Client: How can an antibody grip a largely helical surface where acidic and basic side chains lie among tyrosines? The target is an Escherichia coli peptidase M28 domain-containing protein.

Target sequence: MHYHQRPDTLRPEQLEKTVRYLTQTVHPRSADNIDNLNRSAEYIKEVFISSGARVTAQDIPITGGPYKNIVANYGPADGPLIIIGAHYDSVSSYENDQLTYTPGADDNASGVAGLLELARLLQQQAPKTGVQLVAYASEEPPFFRSDEMGSAVHAASLERPVKLMIALEMIGYYDSTA

Starting Fv: VH: EVKLHQSGAELVNPGASVKISCKAPGYNLTSSFMEWVKQRPGHGLEWIGEIDTETGNTNYNEKFKDKATFTADTSSNTAYMQLSSLTSDDSAVYYCAKSPIRYWGQGTTVTVSS VL: DIELTQSPSSMYASLGERVTITCKASQDINGFVNWFQQKPGKSPKTLIYHDFLENDGVPSRFSGSGSGQDYSLIISSLEFEDMGIYYCLQHFNLLFTFGGGTKLELK

Here is the predicted structure of the unmutated complex.
């Protein structure tokens, strides 16, 4: 019986579940592994929807896609907007002329896990100011610092005044030798 | 609420092919992946595979790789599954579902005459 | 393939009773379990997805729980309309597999 549960408490097991999914089931979730990337987007979208968000997918117009940002809206549909974002793509790179992939647990599965837990808190307590939670694609090389970055596409589309923007990156860094 | 509408029941001869359609609403807030599932009378459910309706990429259960072919038409929001070289073992109810198998179609009964 | 074993295969229960149906996976599936209800002649209806996320319009008496290899669907107070067959599904490894089903009948 859970009458005295504190629903505003973050849950480490839920953070771990998200990180394990992103780093194991849909690994690598990189630009060159579009099925895994889209599966990651599906998971994020389903959690946002289940948390009561108004969710849209925002296409990123680049070759190799479709790549998309997942945008979850809470609170008033008009007026100032608070944006909290995390990228969900992982990186591939060449090291010693070999293509390698990282699981991306700390960059940026942990940021996504934090974002999804914020979604659950916003369901419990509707905000008085519009809040947008955004999972960004195309944030890693080769798209870094380009108009093709997911965050750049999202920023260019904004029509509401932005009160605050927060990026969740590497928030759960874990330097374990295991 | 997402509603998926499938094409009607099929009665076909052995060796023939059948194509089942699954129409999604024109506005879709859920996954771009469409799942296909088989249910034989008195048996459980079997996952056939999936198609990403945006890219056309498919992922088949190896058991059905030579039996089923998925396609999609984004202009009509319709996914298709073609079943080929039909035998009595293919007589079943076939479902489409939106990934991660959250919303189901009404099912399409395929009966292969013997 | 990840095998799912449901228990019991069938059961009888009374109105108002708390009902628990279990789904055991052959390996850790990290909570990626869906639960479905199927009534005779109808398509399945998703009750719970991702272990504990309630689908649209599902009564609050349905809940999921579990971790690792062991998962449960709980009906807190059985109603007449809850009769049918219940299935679990794992979607952890992108080769989706279903449990064999649990038939729930009124006593």
């Amino acid at each position: 019986m859970h009458y005295h549960q504190r629903p505003d408490t973050l849950r480490p097991e839920q953070l771990e579940k998200t990180v394990r999914y992103l780093t194991q089931t849909v690994h690598p979730r990189s630009a060159d592994n579009i099925d895994n990337l889209n599966r990651s987007a599906e998971y994020i979208k389903e959690v946002f929807i289940s948390s009561g968000a108004r969710v849209t997918a925002q296409d990123i117009p680049i070759t190799g896609g479709p790549y998309k940002n997942i945008v979850a809206n809470y609170g008033p549909a008009d007026g100032p907007l608070i944006i909290i974002g995390a990228h969900y793509d992982s990186v591939s790179s060449y090291e010693n002329d070999q293509l390698t992939y990282t699981p991306g647990a700390d960059d940026n599965a942990s940021g996504v896990a934090g974002l999804l837990e914020l979604a659950r808190l916003l369901q419990q307590q509707a905000p008085k100011t519009g809040v947008q939670l955004v999972a960004y694609a195309s944030e890693e090389p080769p798209f870094f610092r380009s108009d093709e970055m997911g965050s750049a596409v999202h920023a260019a589309s904004l029509e509401r005044p932005v009160k605050l923007m927060i990026a969740l990156e590497m928030i759960g860094y874990y330097d374990s030798t295991a | 609420e997402v509603k998926l509408h499938q094409s009607g029941a099929e009665l076909v001869n052995p060796g023939a092919s059948v194509k089942i359609s699954c129409k999604a609403p024109g506005y879709n807030l859920t996954s771009s992946f469409m799942e296909w599932v088989k249910q034989r009378p008195g048996h459980g459910l079997e996952w056939i595979g999936e198609i990403d309706t945006e890219t056309g990429n498919t992922n088949y259960n190896e058991k059905f790789k030579d039996k089923a072919t998925f396609t999609a038409d984004t202009s009509s929001n319709t996914a298709y599954m073609q079943l080929s070289s039909l035998t009595s073992d293919d007589s079943a109810v076939y479902y489409c579902a939106k990934s991660p198998i959250r919303y189901w179609g009404q099912g399409t009964t395929v009966t292969v005459s013997s | 393939d990840i095998e799912l074993t449901q228990s019991p295969s069938s059961m009888y229960a009374s109105l108002g009773e708390r009902v628990t149906i279990t789904c055991k996976a052959s390996q850790d599936i990290n909570g990626f379990v869906n639960w479905f209800q199927q009534k005779p002649g109808k398509s399945p209806k998703t009750l719970i997805y991702h272990d504990f996320l309630e689908n649209d319009g599902v009564p609050s008496r349905f809940s999921g729980s579990g971790s690792g290899q062991d998962y449960s669907l709980i009906i807190s107070s059985l109603e007449f309309e809850d009769m049918g067959i219940y299935y679990c599904l794992q979607h952890f490894n992108l080769l989706f597999t279903f449990g064999g089903g649990t038939k729930l009948e009124l006593k």

Consultant: It has to match the charges while covering the nonpolar surface between them. All structures and binding outcomes here are computational estimates, and none has been measured. Numbering runs sequentially along each chain.

Client: Light-chain F32 rests against target K17, Y21 and Y43. What does F32→Y do?

Consultant: The variant ranks lower and has no reliable pose. The added hydroxyl may be hard to accommodate beside those rings.

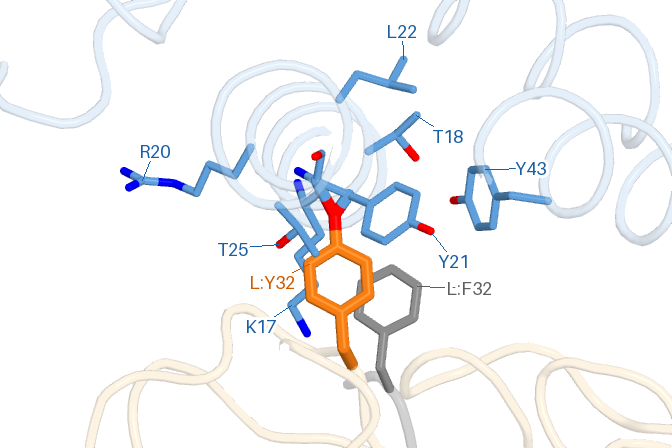
Light-chain F32→Y near target K17, Y21 and Y43, with the old side chain gray, the new one orange and target residues blue. Here and below, any dashes link polar atoms that lie close in one sampled model; the description keeps to bonds found in a majority of the models.

Client: Light-chain D28 forms a salt bridge with target R20. What about D28→N?

Consultant: That is expected to reduce affinity. The placement is uncertain, but a neutral amide would give up the charge pairing.

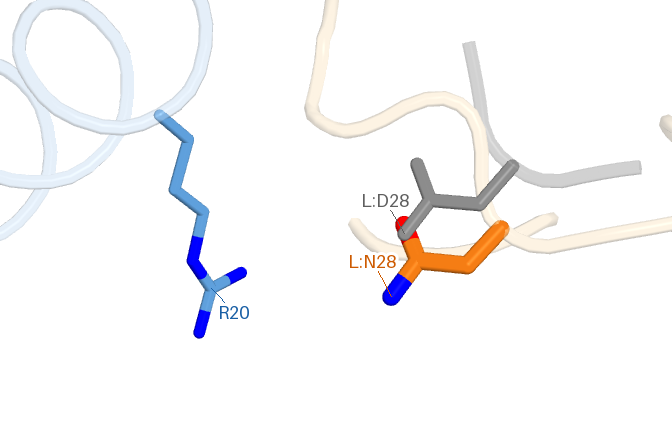
Light-chain D28→N beside target R20.

Client: Heavy-chain E54 touches target P66 and pairs with K68. How does E54→Y fare?

Consultant: The calculation disfavors it and settles on no clear pose. A ring might cover proline, but probably cannot make up for the salt bridge.

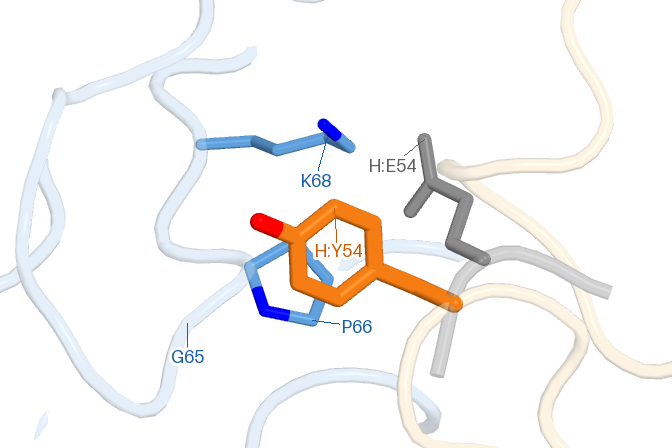
Heavy-chain E54→Y near target G65, P66 and K68.

Client: In CDR-H3, heavy-chain P100 lies against target E46. And P100→K?

Consultant: It ranks far higher and becomes the baseline. The pose shifts: light-chain Y49 meets target E46, while light-chain H50 and D51 hydrogen-bond to target K17 and Q14, respectively. The lysine itself sits near the target's similarly charged R39, so the benefit may come from freeing the loop of proline's constraint.

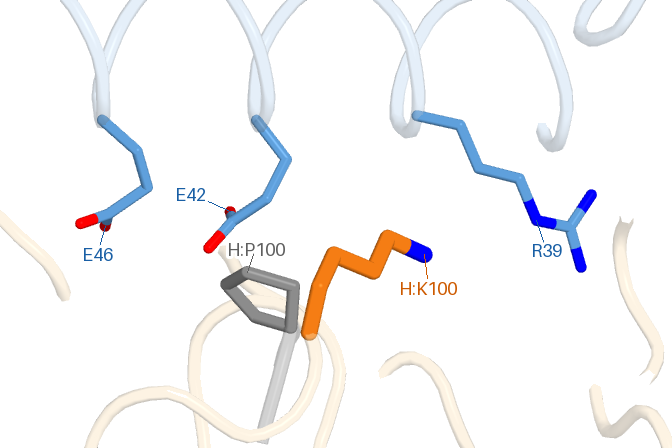
Heavy-chain P100→K near target R39, E42 and E46.

Client: What if heavy-chain E54, against target P66 and K68, takes the swap E54→L?

Consultant: Affinity is expected to fall sharply. No dependable pose emerges, though leucine, like tyrosine, lacks the negative charge that seems to matter here.

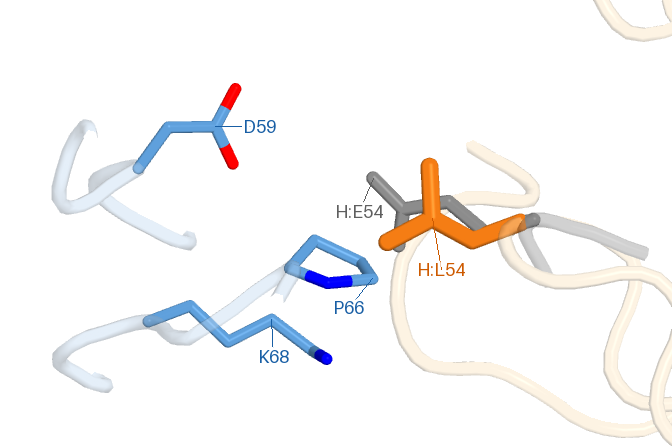
Heavy-chain E54→L overlaid on the earlier pose, near target P66 and K68.

Client: Light-chain N55, in CDR-L2, has no consistent target contact. What about N55→Q?

Consultant: It ranks far lower and cannot be placed reliably. The contacts do not explain why.

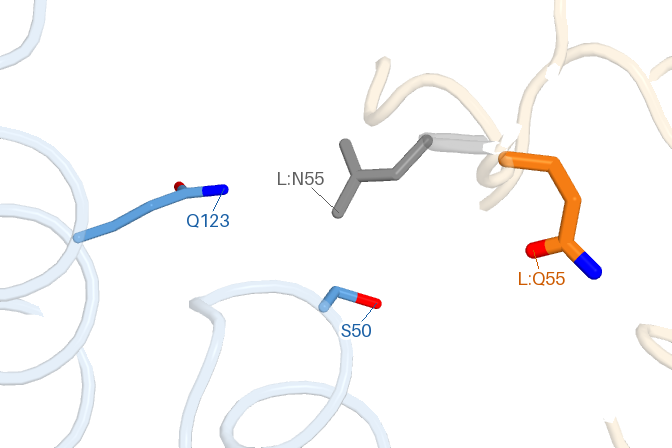
Light-chain N55→Q overlaid on the earlier pose, near target S50 and Q123.

Client: Nearby, light-chain L53 now touches target H4. How does L53→N compare?

Consultant: It is strongly disfavored by the calculation, with the binding mode unresolved. A polar amide may substitute poorly for leucine's nonpolar surface.

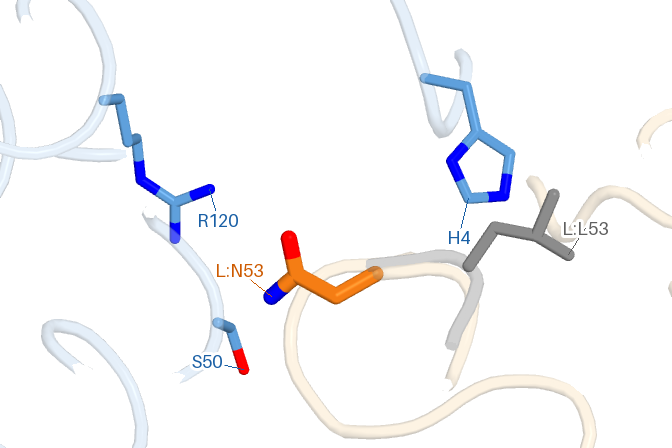
Light-chain L53→N overlaid on the earlier pose, near target H4, S50 and R120.

Client: Heavy-chain F33, in CDR-H1, lies across target N38 and R39. And F33→V?

Consultant: That variant ranks far below the baseline. Its geometry is uncertain, but valine is probably too short to cover both residues.

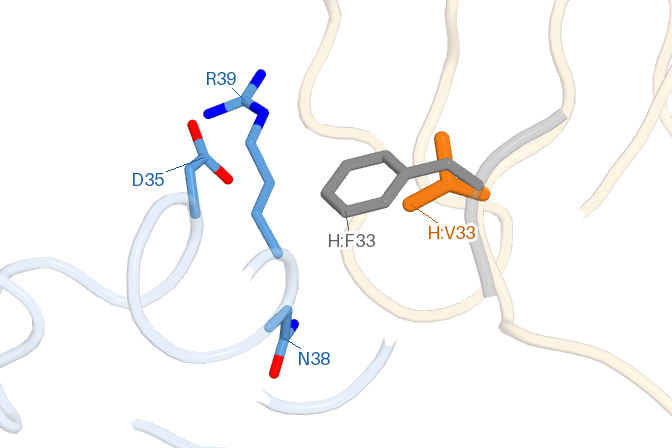
Heavy-chain F33→V overlaid on the earlier pose, near target D35, N38 and R39.

Client: In CDR-H2, heavy-chain D52 hydrogen-bonds to target N38 and sits near D35. What does D52→Y do?

Consultant: It is expected to enhance affinity, and joins heavy-chain K100 in the baseline. Tyrosine leans on target N38, plausibly adding packing while removing repulsion between two acids. Heavy-chain S31 and F33 gain contacts with target K45 and E42, respectively, although the light chain loses some with target Q14 and K17.

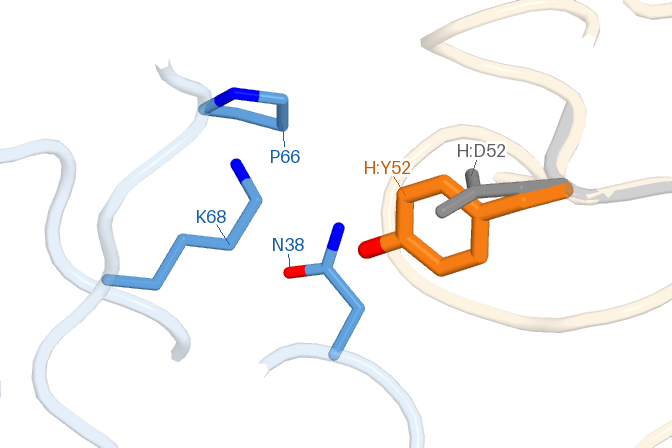
Heavy-chain D52→Y near target N38, P66 and K68.

Client: Heavy-chain S31 now hydrogen-bonds to target K45 and touches K68. What about S31→F?

Consultant: The ranking is essentially unchanged, so serine stays. Phenylalanine keeps the backbone hydrogen bond and nestles against target K45, A57, K68 and I70. That packing may simply offset the lost side-chain hydrogen bond.

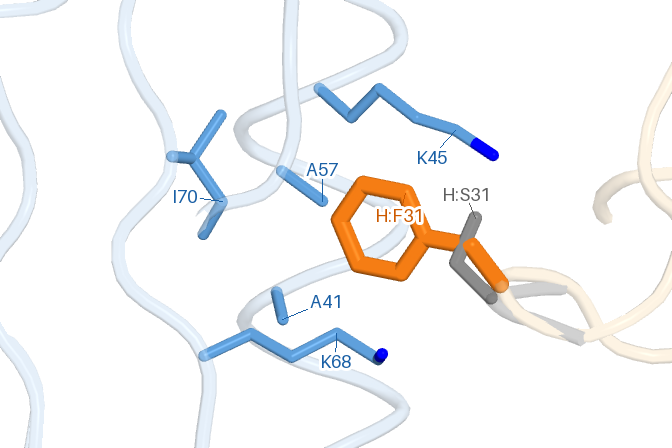
Heavy-chain S31→F near target K45, A57, K68 and I70.

Client: Heavy-chain Y52 rests on target N38. How does Y52→I fare?

Consultant: The calculation strongly disfavors it. Isoleucine touches target D35 instead, and heavy-chain F33 and K100 lose their polar links to target E42. A flat ring may seat this region better than a branched side chain.

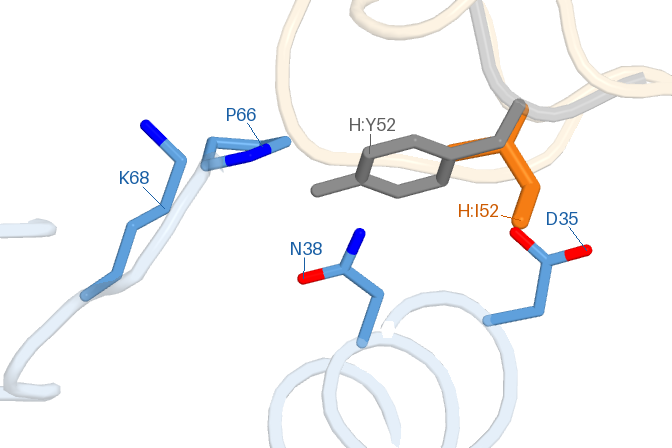
Heavy-chain Y52→I near target D35 and N38.

Client: In CDR-L3, light-chain L94 contacts target T25 and R39. And L94→G?

Consultant: A large reduction in affinity is expected, and no convincing pose appears. Glycine removes the packing side chain and may also loosen the loop.

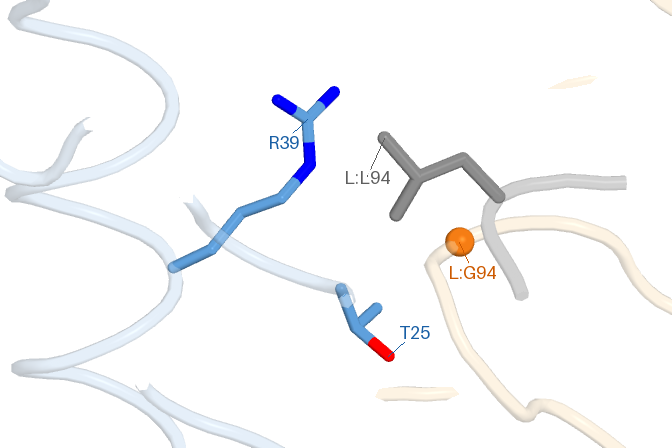
Light-chain L94→G overlaid on the earlier pose, near target T25 and R39.

Client: Heavy-chain F33 now covers target N38, R39 and E42, with a backbone hydrogen bond to the last. What does F33→T do?

Consultant: It ranks far lower, with no trustworthy placement. Threonine is small and branched like valine, which again suggests that the broad ring matters.

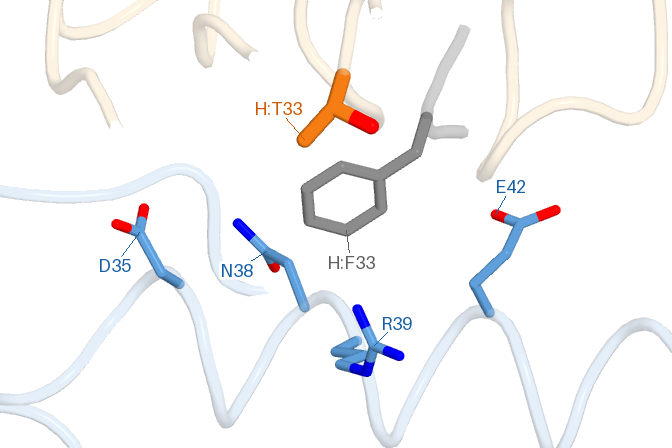
Heavy-chain F33→T near target N38, R39 and E42.

Client: In this baseline, heavy-chain K100 forms a salt bridge with target E42. What about K100→L?

Consultant: The calculation favors it, and leucine is carried forward. It fits against target R39 and Y43. Heavy-chain E35 gains a salt bridge to that arginine, while heavy-chain Y103 loses its hydrogen bond to target E46. Leucine probably keeps the benefit of replacing proline without putting a positive charge beside arginine.

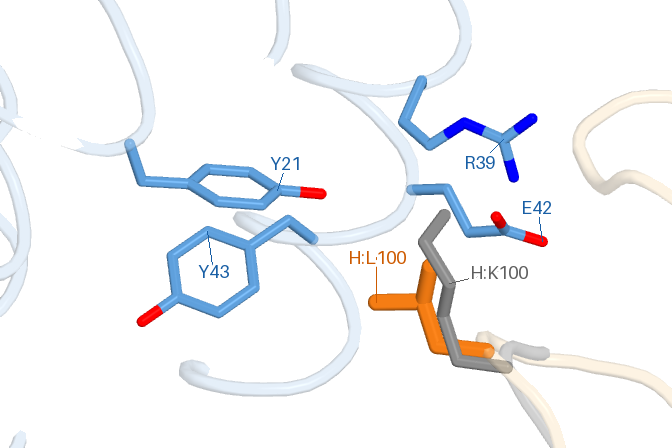
Heavy-chain K100→L near target R39, E42 and Y43.

Client: Light-chain H50 touches and hydrogen-bonds to target Y43. How does H50→R compare?

Consultant: It ranks lower, so histidine stays. Arginine keeps those contacts and adds a hydrogen bond to target Q14, but approaches target R120, where repulsion may outweigh the gain.

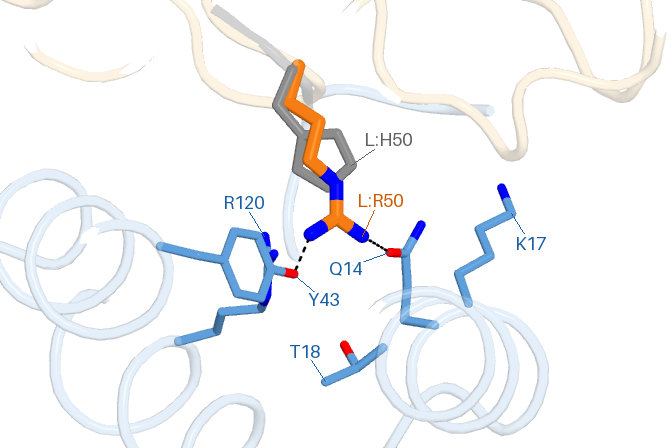
Light-chain H50→R near target Q14, Y43 and R120.

Client: Which design is best overall?

Consultant: The one carrying heavy-chain D52→Y and P100→L, the latter reached through lysine. It ranks far higher than the start, and its interface is confidently predicted.

Final Fv: VH: EVKLHQSGAELVNPGASVKISCKAPGYNLTSSFMEWVKQRPGHGLEWIGEIYTETGNTNYNEKFKDKATFTADTSSNTAYMQLSSLTSDDSAVYYCAKSLIRYWGQGTTVTVSS VL: DIELTQSPSSMYASLGERVTITCKASQDINGFVNWFQQKPGKSPKTLIYHDFLENDGVPSRFSGSGSGQDYSLIISSLEFEDMGIYYCLQHFNLLFTFGGGTKLELK

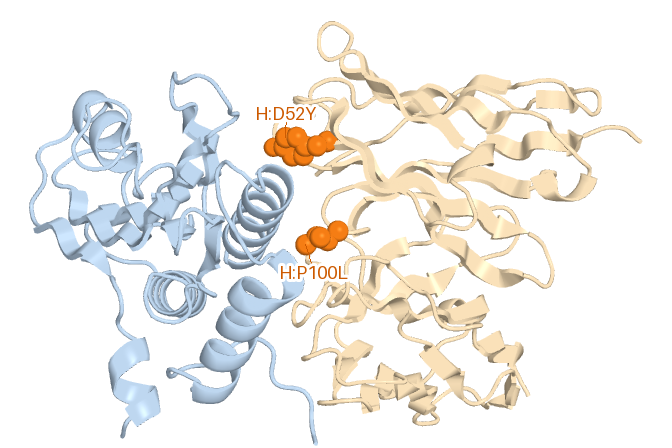
The final complex, with the target pale blue, the binder pale orange and the changed side chains, heavy-chain Y52 and L100, as orange spheres.

Client: So what does this target want from a binder?

Consultant: The predictions favor large, uncharged side chains around target N38, R39 and Y43: rings at heavy-chain 33 and 52, and leucines at heavy-chain 100 and light-chain 94. Against target Y21 and Y43, they prefer phenylalanine to tyrosine at light-chain 32.

They also favor acids facing the target's bases, with light-chain D28 opposite R20 and heavy-chain E54 opposite K68. Heavy-chain E35 and E50 pair with target R39 in the model, though no swap tests them.

The calculation argues against shrinking the packing residues, neutralizing the tested acids, or putting like charges near target D35, R39 or R120. It also prefers keeping light-chain L53 and N55, even though neither contacts the target steadily in the final model.